# Fitting a minibinder to a basic patch on a Methanoregulaceae NTPase

This site on an NTPase from Methanoregulaceae mixes flexible arginine and lysine side chains with exposed backbone and small nonpolar patches. A binder has to compete with water for the polar groups while fitting closely against the rest. All structures here are predicted, and every verdict on binding is computed from them rather than measured.

Target sequence: MDPAESGMNILITGAPGCGKTTLIENVARELAGVPLAGFVTREIRDAGERSGFALVSFCGRKGILAHVSMKSHWRVGKFGVDVPGFEAFLQELRLADARLVIIDEIGKMECLSPLFRMRVTEVLDGPWVLLATIALRGTPFIEVVKARRDVEVFLLDRRNQEKVAGDVTLKVRGALGITGRGS

Starting binder, 68 residues: DRYQKWVDMFEDVLMEYDVELPEDELKKIVKEASEKYPDAEEDVEIYESLLKYAIDNGLEELAEKRAQ

The predicted pose of the binder on its target:
Amino acid sequence: MDPAESGMNILITGAPGCGKTTLIENVARELAGVPLAGFVTREIRDAGERSGFALVSFCGRKGILAHVSMKSHWRVGKFGVDVPGFEAFLQELRLADARLVIIDEIGKMECLSPLFRMRVTEVLDGPWVLLATIALRGTPFIEVVKARRDVEVFLLDRRNQEKVAGDVTLKVRGALGITGRGS
Amino acid sequence: DRYQKWVDMFEDVLMEYDVELPEDELKKIVKEASEKYPDAEEDVEIYESLLKYAIDNGLEELAEKRAQ
Repeated sequence: MDPAESGMNILITGAPGCGKTTLIENVARELAGVPLAGFVTREIRDAGERSGFALVSFCGRKGILAHVSMKSHWRVGKFGVDVPGFEAFLQELRLADARLVIIDEIGKMECLSPLFRMRVTEVLDGPWVLLATIALRGTPFIEVVKARRDVEVFLLDRRNQEKVAGDVTLKVRGALGITGRGS
Repeated sequence: DRYQKWVDMFEDVLMEYDVELPEDELKKIVKEASEKYPDAEEDVEIYESLLKYAIDNGLEELAEKRAQ
């Protein structure tokens, strides 16, 4: 058996606000103790309106991916994107010691970074178990990733959230060699 | 709230196409789309309805013009 070649790639897609980040964070919590790398994004809101996107790594690093007030020539919609800051953040992720890599999100903003696209490809081709959220619609890179034969894509919505979370958790635990309920 | 969800989803459509709109135009389109697709209830249905409405009203042409 080729354990280094038995990595698994699980992608969660769905409309904005359907609970992708919540699902990812719940799975990470159930897998406490597993060597884990990667990051999640969280919305920044001002008076109820979305004003930006923050980054939180699983080693505790925090950053800003994008903001309405960010001065940048990289823009997505109303948000300026801090591509250099994001690339600095990515270089502090510790993939070499991880068994599970979590990425929230493989999306249009993140894919402005050539370094990020390279890291995603490395993880997809590598020995890690990947659990990532990915944009419902996106750039050519995003569509290529979703079309890979070595990925499994789950479409998340509010009606299937418990089923998808259960199925994903079981698959990740199986790939990591952790069997049984809650263990 | 539900209105804010429609707004956020339309912002995501606009982000996919690298288009900005004035706030009042954005709100007008959200209102028109929600009225045209009153049966859209699930998040994916709302997103796809907004996307279809925007494309039917020239989003792709606007995005292409900005890219040039």

Each mutant is built on and compared with the template, the best design so far. All mutations are in the binder.

## The first helix and the loops

What happens when Asp8Gly is combined with Glu20Ala?

Result: Predicted affinity is far lower, and no reliable binding pose emerges. In the template, Asp8 on the first helix forms a salt bridge with target Arg45 and a backbone hydrogen bond to target Arg50, while loop residue Glu20 pairs with target Arg75. Losing both charges probably hurts, and glycine may also loosen the helix.

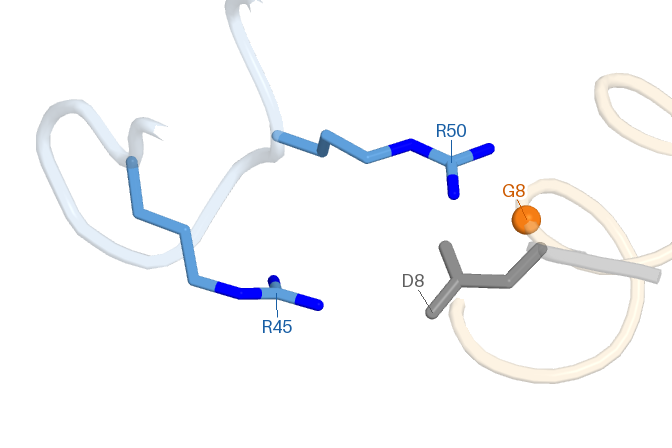
Asp8Gly near target Arg45 and Arg50, with the old side chain gray, the new one orange and target residues blue. Dashes in these pictures mark polar contacts in a single prediction; the description keeps to bonds found in a majority of the models.

How does a mutant with Glu20His, Glu23Gln and Asp43Ser fare?

Result: It ranks worse. His20 lacks the salt bridge to target Arg75, and Ser43, on the third helix, still touches target Cys18 but loses the pairing with target Arg158. Gln23 removes a like-charge encounter with target Glu49, apparently too little compensation.

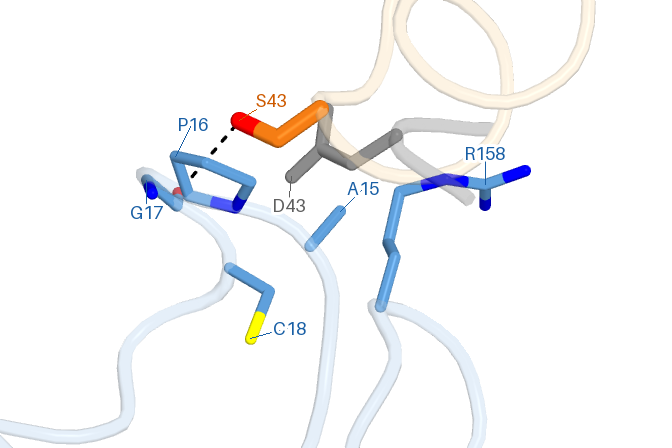
Asp43Ser beside target Cys18 and Arg158.

What follows from Glu42Asp with Arg66Gln?

Result: The mutant is predicted to bind better and becomes the template. Loop residue Glu42 pairs with target Arg159 but lies near the negative target Asp157. The shorter Asp42 pairs with target Arg158 instead and avoids that repulsion, a plausible source of the gain. Position 66 has no steady target contact either way, though its contribution cannot be separated.

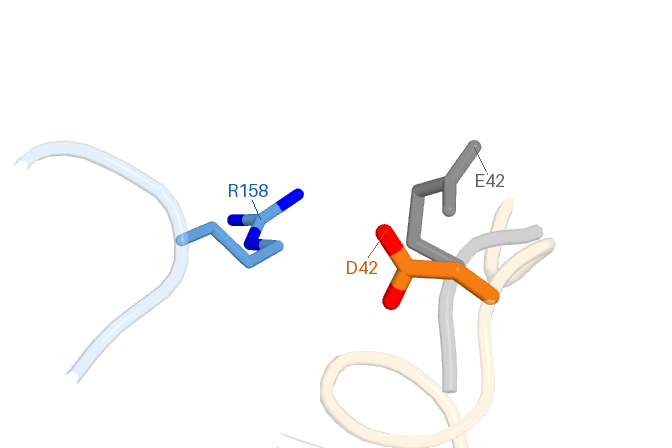
Glu42Asp near target Arg158, with the old binder laid onto the new pose.

## Packing along the first and third helices

What do Glu11Trp, Met15Leu and Tyr47Asn do together?

Result: The mutant ranks far worse, and its pose shifts. Trp11 gives up salt bridges with target Arg50 and Lys78 and settles on target Val76, Gly77 and Phe79, the patch Met15 covers in the template. Leu15 rests on target Lys108, while Asn47 only grazes target Ala15 and Pro16, where tyrosine packs. The new aromatic contact seems a poor trade for these losses.

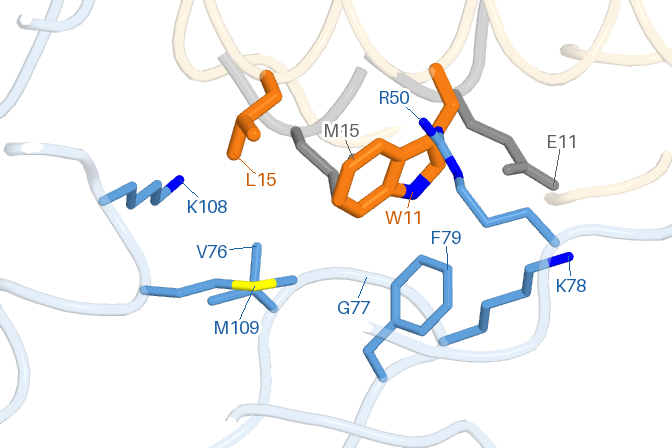
Glu11Trp and Met15Leu among target Arg50, Val76, Lys78, Phe79 and Lys108.

Where does the combination Met9Gly, Phe10Leu and Ser49Ala rank?

Result: It ranks better, and all three mutations are carried forward. Met9's packing on target Pro16 disappears, and none of the new residues touches the target steadily. The contacts do not explain the gain, though the binder's own helices may pack differently.

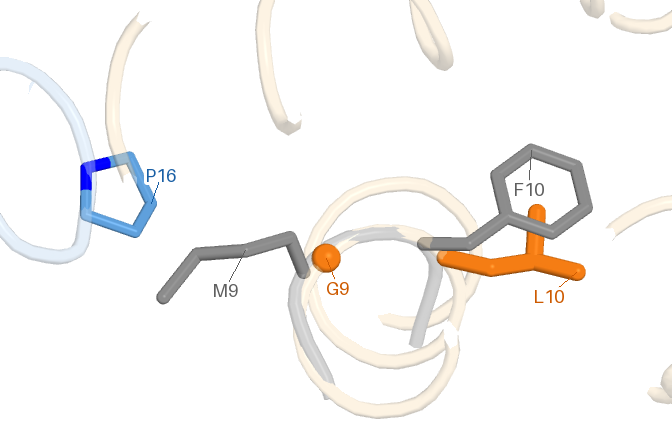
Met9Gly and Phe10Leu near target Pro16.

How does the template respond to Glu16Phe, Asp43Tyr and Glu45Asp?

Result: Predicted affinity is much lower. Phe16, on the first helix, still lies against target Arg137 but loses glutamate's salt bridge to it and the backbone hydrogen bond to target Lys108. Tyr43 adds packing on target Pro16, and Asp45 gains a salt bridge with target Arg158, yet binder Tyr47 loses its hydrogen bond to target Arg137. Disrupting the polar contacts around that arginine may outweigh the additions.

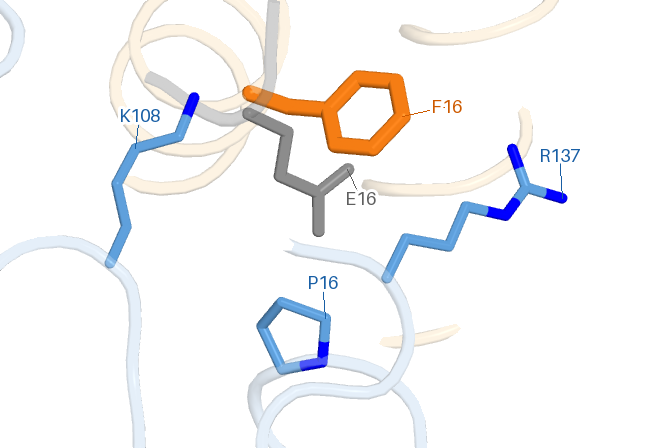
Glu16Phe with target Pro16, Lys108 and Arg137.

What is the effect of Glu20Asp, Tyr47Phe and Leu51Ile?

Result: This mutant is predicted to bind worse. Phe47 keeps the ring's packing on target Ala15 and Pro16 but has no hydroxyl to bond with target Arg137. Positions 20 and 51 only brush the target before and after, making the hydroxyl the likeliest explanation.

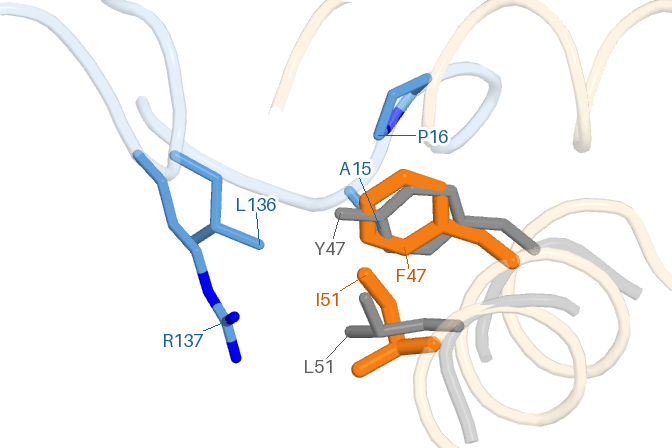
Tyr47Phe and Leu51Ile near target Ala15, Pro16 and Arg137.

## The third helix and the target loops

What comes of pairing Asp43Lys with Leu50Met?

Result: The mutant ranks far worse. Lys43 keeps aspartate's packing on target Gly17 and even adds a hydrogen bond to its backbone, but neighboring binder Val44 loses contact with target Ala15 and Cys18. Position 50 stays off the interface. A long positive side chain may be unwelcome in this arginine-rich region.

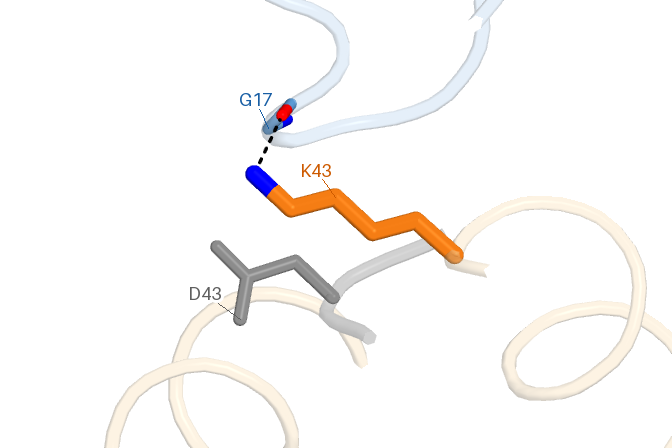
Asp43Lys beside target Gly17.

How does Leu50Met fare alongside Lys31Asp and Val44Glu?

Result: Predicted affinity is higher, so this mutant becomes the template. Val44 packs on target Ala15 and Cys18. Glu44 keeps the cysteine contact, reaches target Asp157 and hydrogen-bonds to the backbone of target Arg158, so length and a polar tip plausibly help. Positions 31 and 50 make no steady target contact. Since Met50 is tolerated here, Lys43 is the likelier cause of the previous drop.

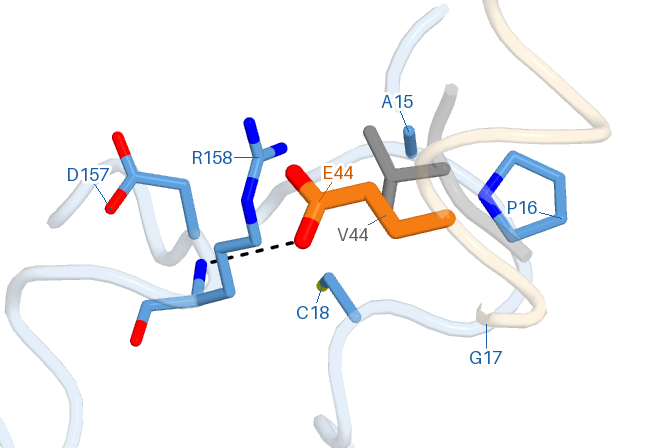
Val44Glu near target Ala15, Cys18, Asp157 and Arg158.

What changes with Tyr17Phe and Glu44Met?

Result: The ranking is worse. Met44 still packs on target Cys18 and Asp157 but loses the hydrogen bond to the target backbone, suggesting that length alone is insufficient. On the first helix, Phe17 only skims target Arg137, where tyrosine packs, so either mutation could be responsible.

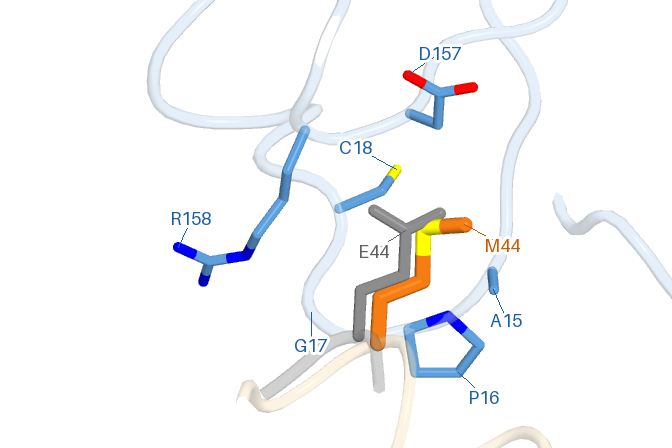
Glu44Met beside target Cys18, Asp157 and Arg158.

What about Glu44Ala with Ala49Ser and Gln66Met?

Result: The mutant is predicted to bind worse. Ala44 touches only target Cys18, losing both the reach to target Asp157 and the backbone hydrogen bond. Binder Glu45 also stops packing on target Arg158. Positions 49 and 66 remain off the interface, which again points to the value of glutamate at 44.

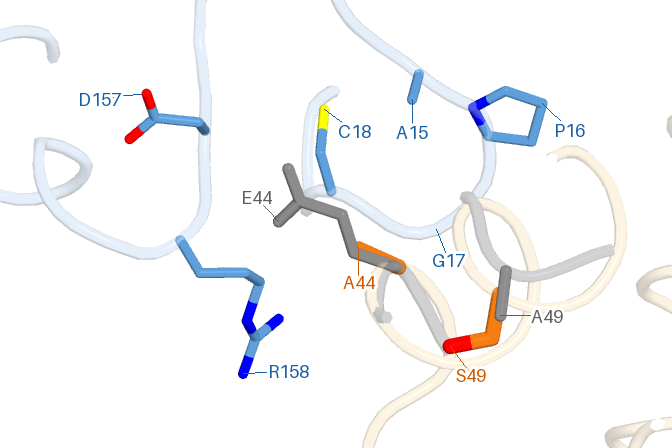
Glu44Ala and Ala49Ser, with target Cys18, Asp157 and Arg158.

## The first helix and its surroundings

How do Glu16Ser, Glu45Leu and Glu48Ile affect the complex?

Result: Predicted affinity is far lower, with no dependable pose from which to read new contacts. In the template, Glu16 pairs with target Arg137 and Glu45 with target Arg158, while Glu48 just grazes target Ala15. Removing the acidic partners of two separate arginines probably accounts for the drop.

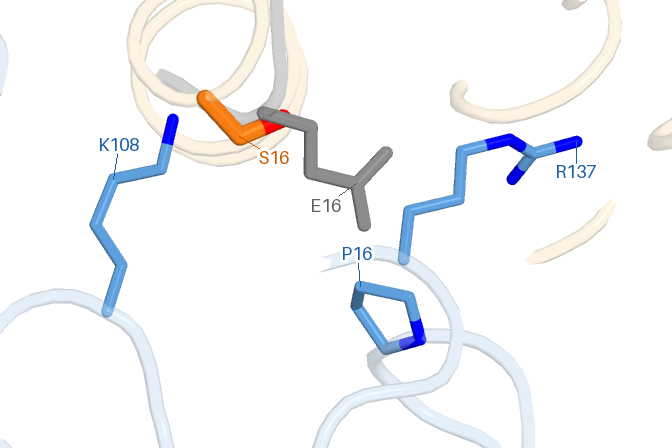
Glu16Ser near target Lys108 and Arg137, with the mutant laid onto the template's pose.

What happens with Glu11Asp, Glu16Pro and Glu48Met?

Result: This mutant ranks far worse. The shorter Asp11 keeps the salt bridge with target Lys78 but loses the one with target Arg50. Pro16 on the binder loses both the salt bridge to target Arg137 and the hydrogen bond to target Lys108, and may distort the helix. Binder Met15 slips off target Gly77 and Phe79, while position 48 remains peripheral.

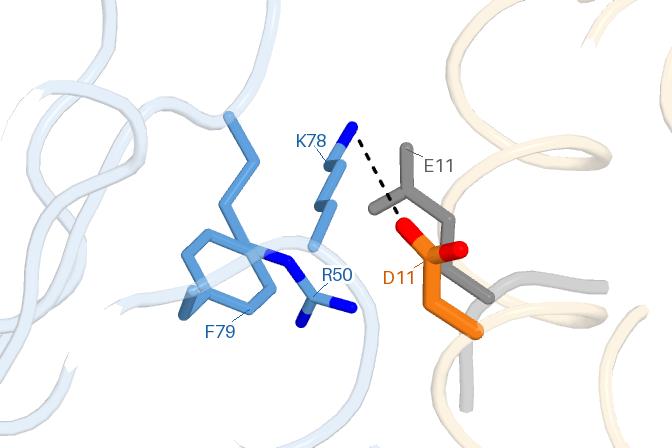
Glu11Asp among target Arg50, Lys78 and Phe79.

How does a mutant carrying Gly9Val, Val19Ile and Leu21Ile compare?

Result: It is predicted to bind much worse. None of these positions, in the first helix and the following loop, contacts the target steadily before or after. Elsewhere, binder Glu44 leaves target Cys18 and meets like charge at target Asp157. Altered packing within the binder could be the cause, but the contacts do not settle it.

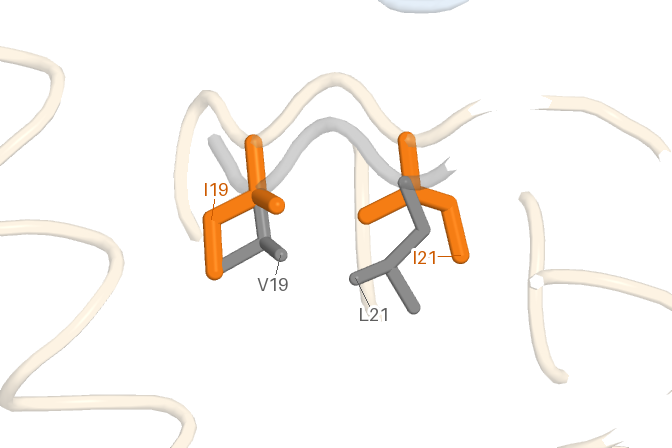
Val19Ile and Leu21Ile, with no target residue close enough to draw.

What is the outcome of Asp8Ala with Glu11Asp and Glu16Pro?

Result: The ranking is far worse, and the binder finds no convincing pose. In the template, these three acids pair with target Arg45, Arg50, Lys78 and Arg137. Removing two, shortening the third and inserting a proline probably undermines the whole helix face. Ala8's share is unknown, since the other two mutations already fare badly without it.

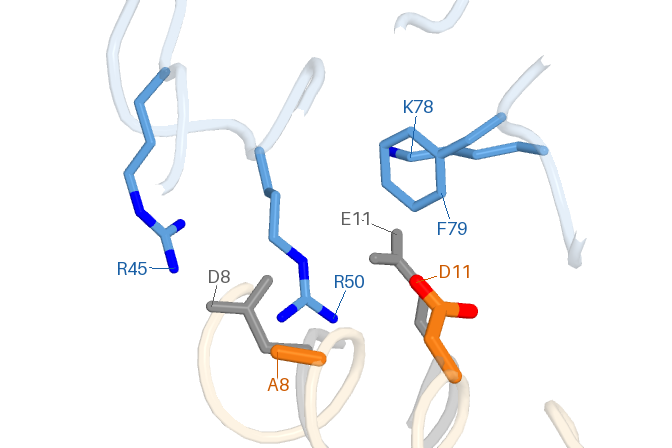
Asp8Ala and Glu11Asp near target Arg45, Arg50 and Lys78, with the mutant laid onto the template's pose.

## What the target asks of a binder

The best design carries Met9Gly, Phe10Leu, Lys31Asp, Glu42Asp, Val44Glu, Ser49Ala, Leu50Met and Arg66Gln. It ranks far better than the starting binder, and its interface is predicted with confidence.

Final sequence: DRYQKWVDGLEDVLMEYDVELPEDELKKIVDEASEKYPDAEDDEEIYEAMLKYAIDNGLEELAEKQAQ

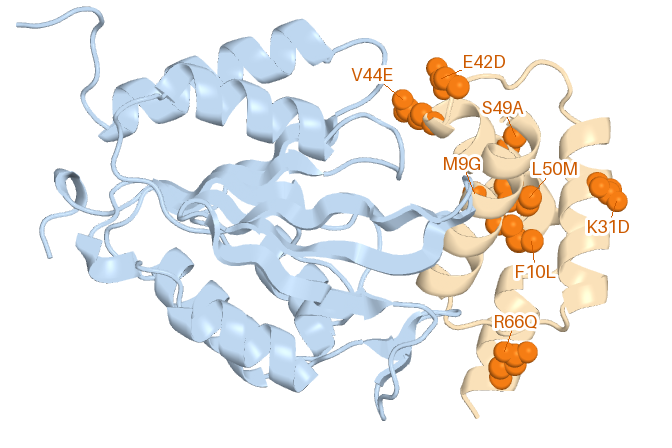
The final complex, with the target pale blue, the binder pale orange and side chains that differ from the start as orange spheres.

The predictions favor an acidic first helix: Asp8 for target Arg45, Glu11 for target Arg50 and Lys78, Asp12 for target Arg50, and Glu16 for target Arg137, followed by loop residue Asp18 for target Lys108. Among these charges, binder Met15 provides a flexible nonpolar cover for target Val76 and Phe79.

On the third helix, they favor a small acid at 43 against target Gly17, and glutamates at 44 and 45 to meet the backbone and charge of target Arg158. Binder Tyr47 supplies both a ring for target Ala15 and Pro16 and a hydroxyl for target Arg137.

Because mutations come in groups, each position's importance remains an inference. Overall, the predictions argue against trading interface salt bridges for hydrophobic bulk, placing lysine at 43, putting proline in the first helix, or assuming that residues away from the target can be changed freely.